User: How does the starting design sit on its target, the hydrogenase maturation factor HypA from Mycolicibacterium agri?

Target: MPVSAIQNRDPMSAIPNGQYRVSAEQSRPALGSTLVRTVNVRVGAMRQIVPDTLVYCWSLVTEDSELQGAQLCVEQVPATIRCRICGHEHVLDAPIMLCPSCKSANVTLVSGDEFLVTSLELEEV

Starting minibinder: NRRTINIDLEINFPEGASPLVLLLIIAGLAIAVAEIAGLSDPENIKKILKSAFEKARKKLSKFSDKEKKAFEEFYNATFGQ

A model of the two together, with the target as the first chain:
């Protein structure tokens, strides 16, 4: 199912504004203290983001907060294009928007531009 | 007891994200995670953002020289310094 996108342009507006889906099994615990152990994210190859940089930024932000100790786990997603000329999908080895077969730049990106939080792993204490 | 919350939260950011913009995006991610997990109230959001900027200034030595330069340029353009 499609996921709503955040459409703000300035740096402070890059902050997610609550356009997400949470299943019933994901409801918050009613009682007790909650720790976030793991945040799983998928990052597309076209973003050209070094995972270690994300993890470092995460540690800076979460230090001395309620999220201290939570691990950011990053999965990179390969870039996939669809060529408008030959009609085939191709998984790219490099972030170059060219069809490997016909060398046309007339392509659309099918995947590889994601920045998604896919799950949280919590612990009740 | 451990639980898993499956979510589908997409984060978009401006083209040409610098290390500082990436840090701010991660700060926003942290705020969203805290809200989903029930750890923070809305009034702490600005405190988290300010903390992220202060930590970034103190910890810039962890970035490459290129990243440090880009960060300083972004900071000056944004905050007039």
């Amino acid at each position: 199912m499609p996921v709503s996108a955040i459409q703000n342009r300035d740096p402070m507006s890059a902050i997610p504004n609550g356009q997400y889906r949470v299943s019933a099994e994901q409801s918050r615990p009613a009682l007790g203290s909650t720790l976030v152990r793991t945040v799983n994210v998928r990052v597309g190859a076209m973003r050209q983001i070094v995972p270690d940089t994300l993890v470092y930024c995460w540690s800076l932000v979460t230090e001395d907060s309620e999220l201290q100790g939570a691990q950011l786990c990053v999965e990179q997603v390969p870039a996939t294009i669809r060529c408008r000329i030959c009609g085939h999908e191709h998984v790219l080895d490099a972030p170059i928007m060219l069809c490997p077969s016909c060398k046309s730049a007339n392509v659309t990106l099918v995947s590889g531009d994601e920045f998604l939080v896919t799950s949280l792993e919590l612990e009740e204490v | 007891n451990r639980r898993t919350i499956n979510i589908d939260l997409e984060i978009n950011f401006p083209e040409g994200a610098s290390p500082l913009v990436l840090l701010l995006i991660i700060a926003g991610l942290a705020i969203a995670v805290a809200e989903i997990a029930g750890l923070s109230d809305p009034e702490n959001i600005k405190k988290i953002l300010k903390s992220a900027f202060e930590k970034a200034r103190k910890k810039l030595s962890k970035f490459s020289d290129k990243e440090k330069k880009a960060f300083e340029e972004f900071y000056n353009a944004t905050f007039g310094q």

Advisor: The binder's first two strands pair with the target strand running from F115 to E124. Its first helix lies against a hydrophobic surface that includes target L54, C57, W58 and V61. All structures and binding effects here are a model's predictions, plausible but unmeasured. Each mutant is compared with the template, the best design so far.

User: What do N6→G and G28→N do? Binder N6 grazes the target around S23 and T118, and G28 grazes I15 and P16.

Advisor: The mutant ranks worse and is dropped. The binder shifts, G6 hydrogen-bonds through its backbone to target S23, and N28 meets target I15. Glycine may loosen the strand, though either substitution could be responsible.

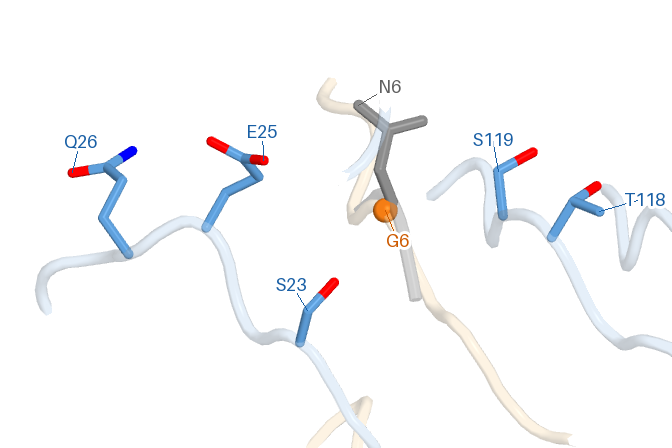
N6→G near target S23 and T118, with the old side chain gray, the new one orange and target residues blue. Each close-up shows one of several predicted models, with close polar atoms joined by dashes; the discussion ignores those that don't recur across predictions.

User: And F13→W with K59→N? Loop residue F13 touches target R47, I49 and F115, while K59, in the second helix, contacts Y56 and L60.

Advisor: Predicted binding is unchanged, so the template stays. W13 keeps target I49 and F115 and trades R47 for L54, while N59 disengages. The patch seems to accept either aromatic ring.

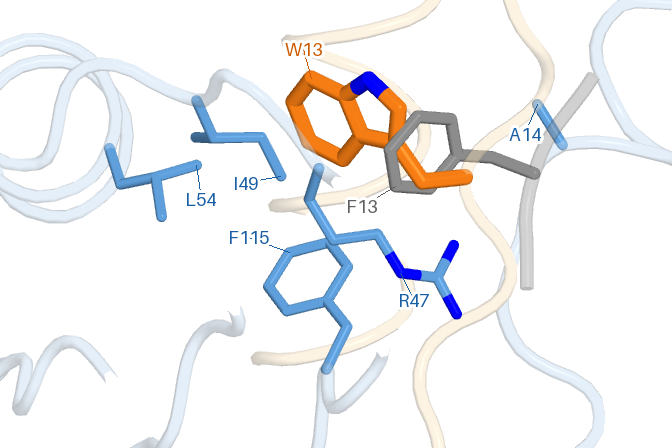
F13→W beside target I49, L54 and F115.

User: What about E10→W and A30→L? Strand residue E10 rests on target L116, and helix residue A30 on W58.

Advisor: The predicted effect is strongly negative. W10 lies along target D113, E114 and L116, while L30 meets L67 instead of W58. Leucine may be too bulky there, displacing the helix, but tryptophan could contribute.

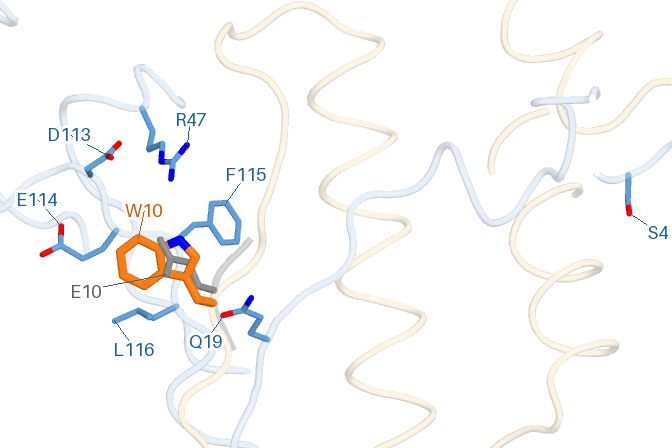
E10→W near target D113, E114 and L116.

User: Binder I5 sits against target L122 and bonds to the L120 backbone, and L24 touches target P11. What happens with I5→T and L24→A?

Advisor: Predicted binding is reduced. T5 keeps the backbone bond but loses target L122, and A24 only brushes I15. Both substitutions remove hydrophobic surface, a likely cost.

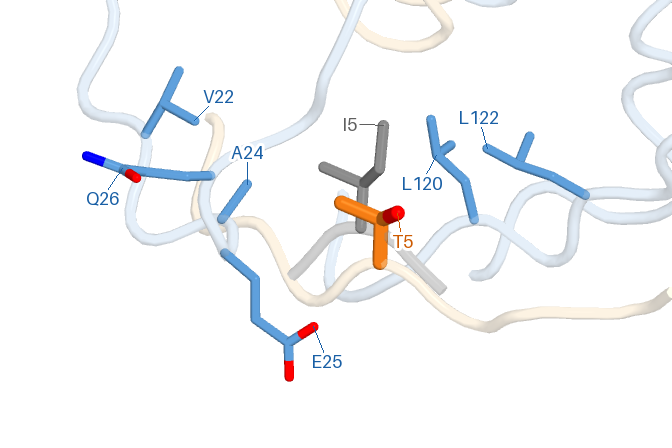
I5→T beside target L120 and L122.

User: How about I11→L and L23→K? Strand residue I11 touches target P16 and pairs with F115, and helix residue L23 covers C57 and V61.

Advisor: This mutant ranks better and becomes the template. In a shifted pose, L11 keeps target F115 and exchanges P16 for V117, while K23 retains C57. Leucine may fit the strand's face better, and lysine's long stem can supply nonpolar contact, but their effects cannot be separated.

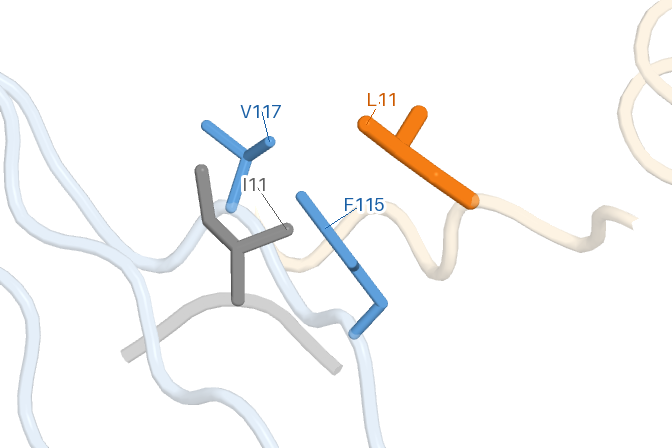
I11→L at target F115 and V117, with the old binder laid onto the new pose.

User: Binder N1 bonds to the backbone of target E124, and loop residue G38 skims target A30 and L31. What do N1→D and G38→Y do?

Advisor: The model finds binding less likely. D1 keeps the backbone bond, and Y38 finds no lasting partner. Aspartate may be repelled by target E124, or the loop may need glycine's flexibility.

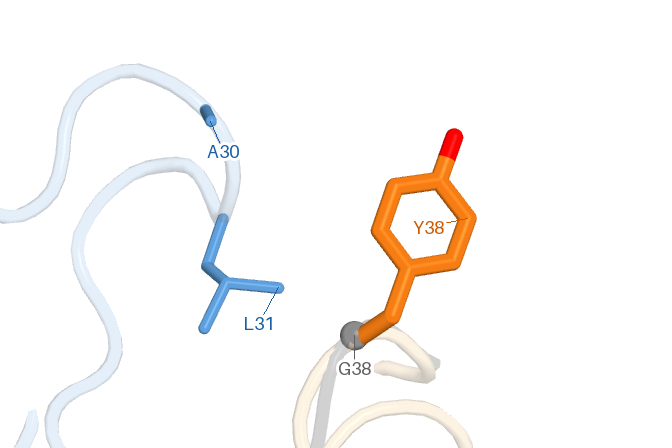
G38→Y near target A30 and L31.

User: And R2→H with K23→I? Binder R2 is close to the like charge of target R37, and K23 leans on C57.

Advisor: It ranks worse. H2 only grazes target L122 and E123, and I23 scarcely reaches C57 and V61. Any relief of repulsion is apparently outweighed, perhaps by poorer helix packing.

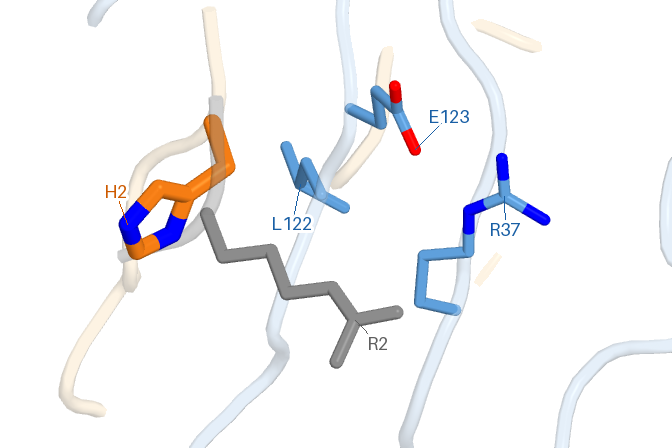
R2→H near target R37, L122 and E123.

User: What about L24→N and L39→T? Neither binder leucine consistently touches the target in this template.

Advisor: The predicted effect is neutral, and neither is kept. The replacements also make no lasting contact, which probably explains why polar side chains are tolerated in this pose.

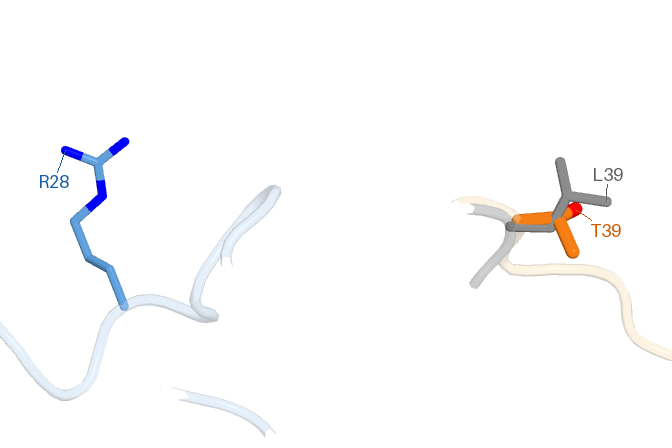
L39→T with target R28.

User: Binder E10 now forms a salt bridge with target R47 and contacts E114 and F115, while A27 touches V61. How do E10→F and A27→G fare?

Advisor: Predicted binding is reduced. F10 meets target L116 and bonds to the Q19 backbone but cannot form the salt bridge, and G27 hardly reaches V61. Either loss could matter.

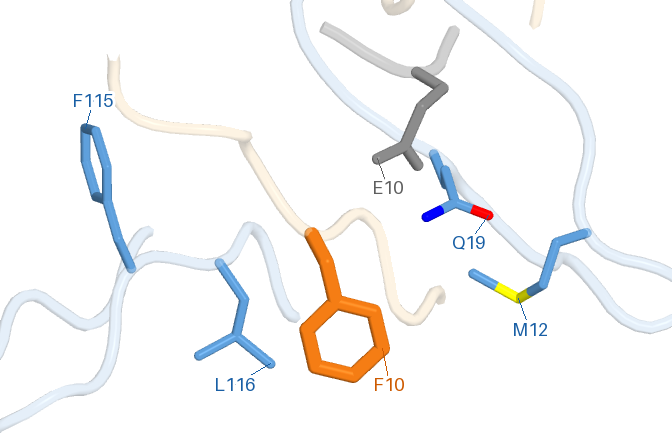
E10→F near target Q19 and L116, with the old binder laid onto the new pose.

User: What if A30→L is paired with K59→N? Binder A30 rests on target W58, and K59 now has no regular partner.

Advisor: The mutant ranks far worse, and the model cannot place it reliably, so there are no contacts to interpret. A30→L is the likelier cause, since it appears in another large drop, whereas K59→N appears in a neutral mutant.

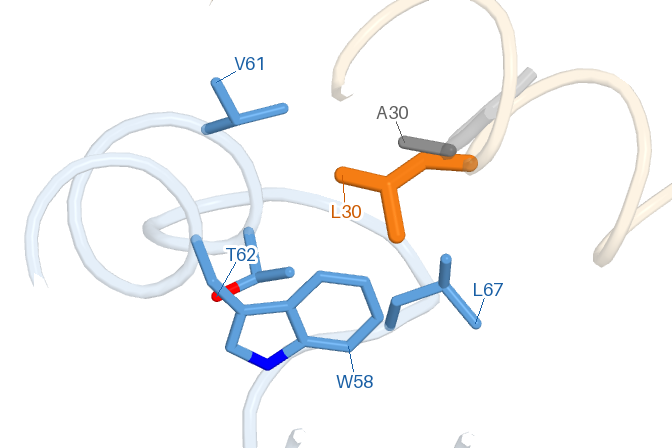
A30→L among target W58, V61, T62 and L67.

User: And A27→G with K55→E? Binder A27 touches target V61, while K55 holds no contact.

Advisor: The predicted effect is negative. G27 again nearly loses target V61, and E55 stays unengaged. Both mutants carrying G27 fall, suggesting that alanine's methyl group helps through packing or helix stability.

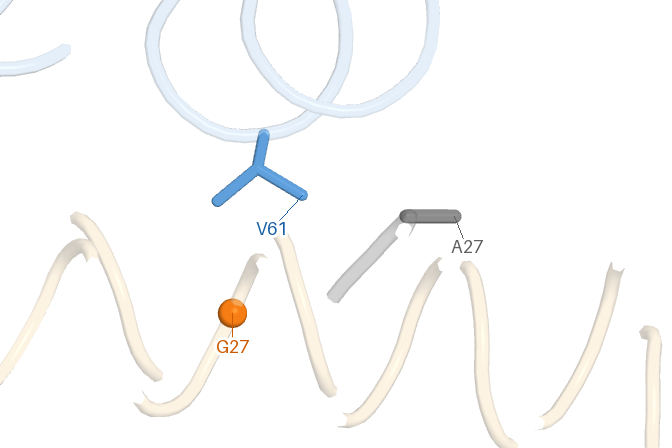
A27→G beside target V61, with the old binder laid onto the new pose.

User: Binder L9 pairs with the backbone of target V117. What happens with L9→A and K55→A, at that same unengaged lysine?

Advisor: Binding becomes much less likely, by the model. A9 keeps the pairing and touches target Y20, A55 touches nothing consistently, and binder F13 loses target I49 as the pose moves. Leucine may provide bulk that seats the strand, though the contacts do not explain so large a drop.

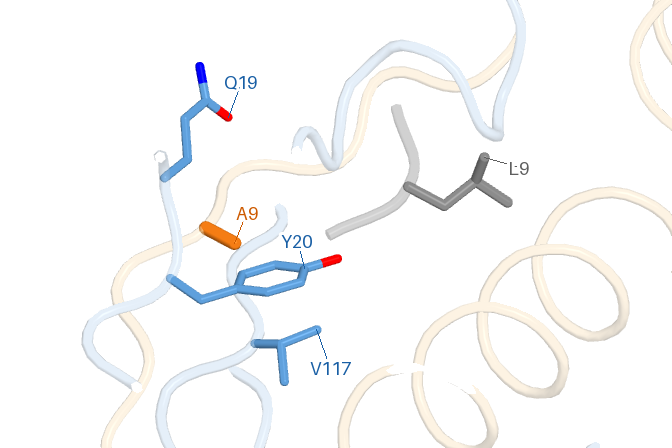
L9→A near target Y20 and V117, with the old binder laid onto the new pose.

User: What about N1→Y and A27→L, where the old residues contact target E124 and V61, respectively?

Advisor: It ranks about level, so the template stands. Y1 adds side-chain contact with target E124, and L27 reaches Y20, R21 and V22 as well as V61. There appears to be room at binder position 27, but extra contact brings no predicted gain.

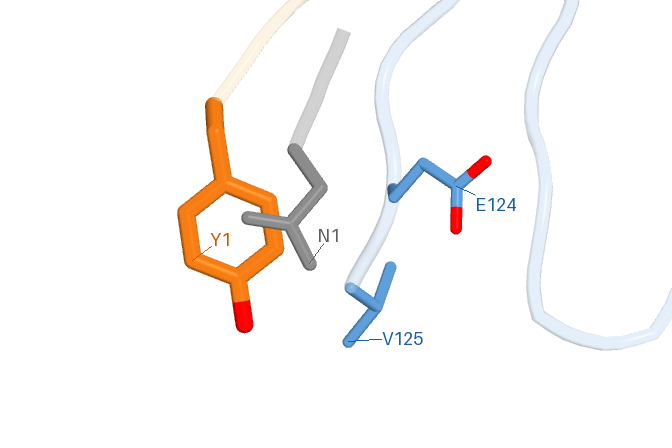
N1→Y beside target E124 and V125.

User: And N1→Q with I26→L? Binder N1 has its backbone bond to target E124, and helix residue I26 sits against L54, C57 and W58.

Advisor: Predicted binding is improved, and both substitutions enter the template. Q1 and L26 keep the same partners, so the contacts offer no explanation. Leucine favors helices more than isoleucine does and may fit this surface more comfortably, but glutamine could also contribute.

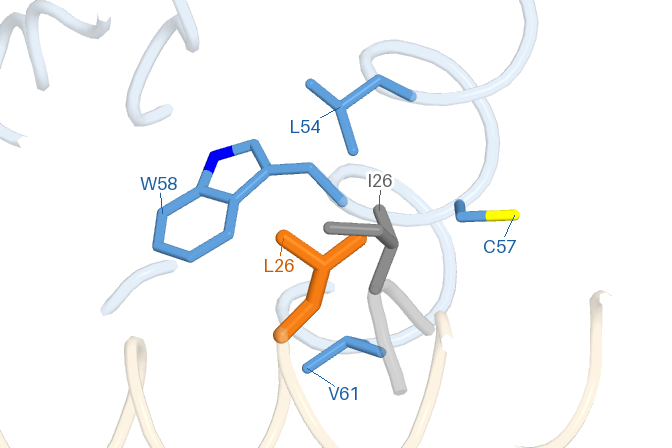
I26→L against target L54, C57 and W58, with the old binder laid onto the new pose.

User: Binder I7, between the strands, touches target V22, V117, T118 and L120, and A37 touches L122. What do I7→L and A37→P do?

Advisor: The mutant ranks worse. L7 keeps its backbone bond to target T118 but loses side-chain contact with V22 and T118, while P37 still meets L122. Isoleucine's branching may suit this extended stretch, or proline may strain the end of the helix.

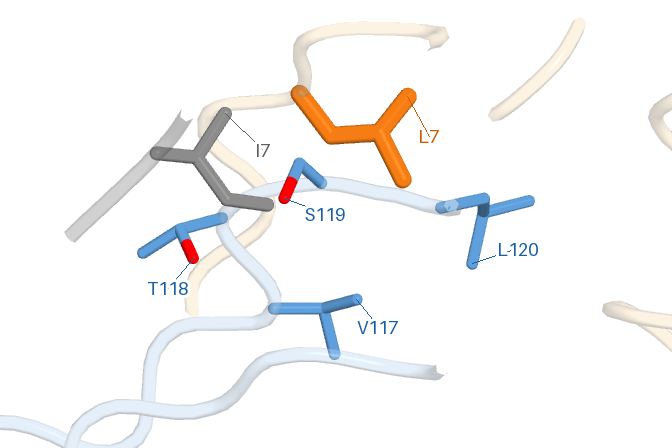
I7→L near target V117, T118 and L120, with the old binder laid onto the new pose.

User: How about I7→E at that same site, with K23→Q, where the lysine leans on target C57?

Advisor: Predicted binding is sharply reduced. Q23 still touches target C57, but E7 retains only the backbone bond to T118. Binder L22 and L29 also lose target L54 and V117. Placing a charge against a hydrophobic patch is the probable cause.

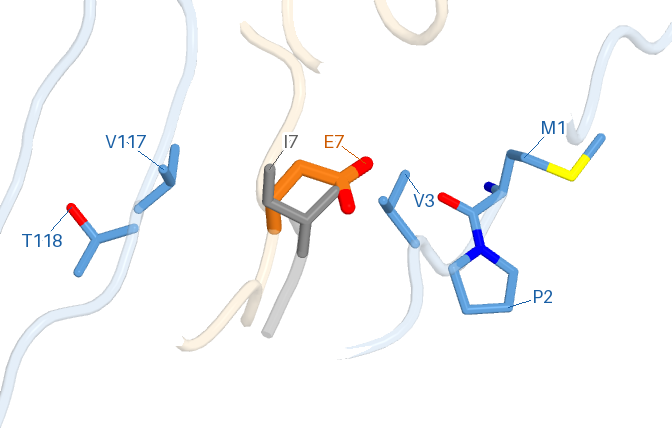
I7→E near target V117 and T118, with the old binder laid onto the new pose.

User: Helix residue I36 touches target Y20 and L120, and loop residue L39 now nestles among T34, V36, E66 and L67. What about I36→K and L39→Y?

Advisor: The predicted effect is large and negative. K36 leaves target Y20 and only skims L120. Y39 keeps E66 and L67 and hydrogen-bonds to the backbone of T34 and V36. Lost hydrophobic packing at position 36 is a plausible reason, though tyrosine may also crowd the loop.

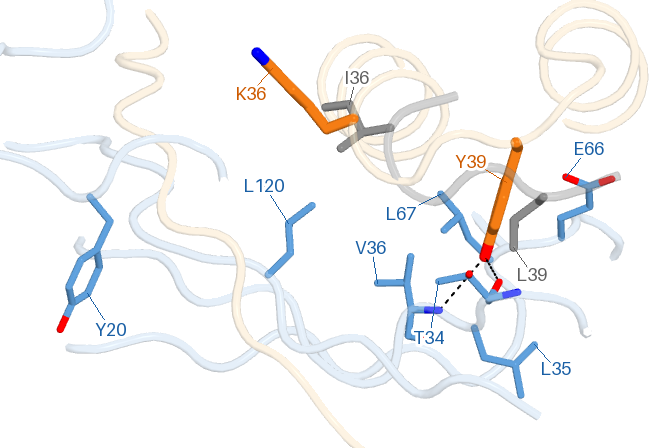
I36→K and L39→Y among target Y20, T34, V36, E66, L67 and L120.

User: And R3→E with I48→M? Binder R3 pairs with target L122 and forms a salt bridge with E124, while I48, in the second helix, touches D64.

Advisor: Predicted binding is essentially unchanged, and the template stays. E3 keeps the backbone pairing despite facing the like charge of target E124, and M48 still meets D64. That salt bridge seems dispensable.

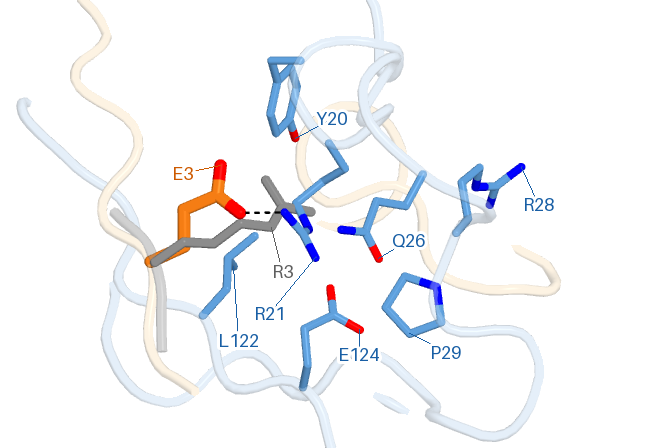
R3→E near target L122 and E124.

User: Which design is best overall?

Advisor: The one carrying N1→Q, I11→L, L23→K and I26→L. It ranks far better than the start, with a confidently predicted interface.

Final design: QRRTINIDLELNFPEGASPLVLKLILAGLAIAVAEIAGLSDPENIKKILKSAFEKARKKLSKFSDKEKKAFEEFYNATFGQ

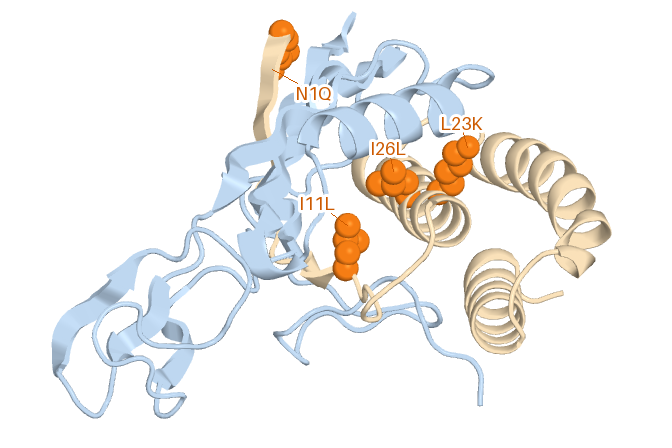
The whole final complex, with the target pale blue, the binder pale orange and side chains that differ from the start as orange spheres.

User: What does this target want from a binder?

Advisor: The predictions favor backbone pairing along target F115 to E124, supported by hydrophobic side chains at binder positions 5, 7, 9 and 11 and an aromatic ring at 13. On the helix, they favor leucine at 26 against target L54, C57 and W58, lysine at 23 beside C57, a small alanine at 30 against W58, and hydrophobic packing at 33 and 36 near L120. Binder positions 3, 24 and 48 appear more forgiving.

They argue against charge at binder positions 7 and 36, bulk at 30, shrinking 5 or 9, glycine at 27 and large aromatics at 10. Because substitutions come in pairs, each preference is an inference, and additional contacts alone do not reliably improve predicted binding.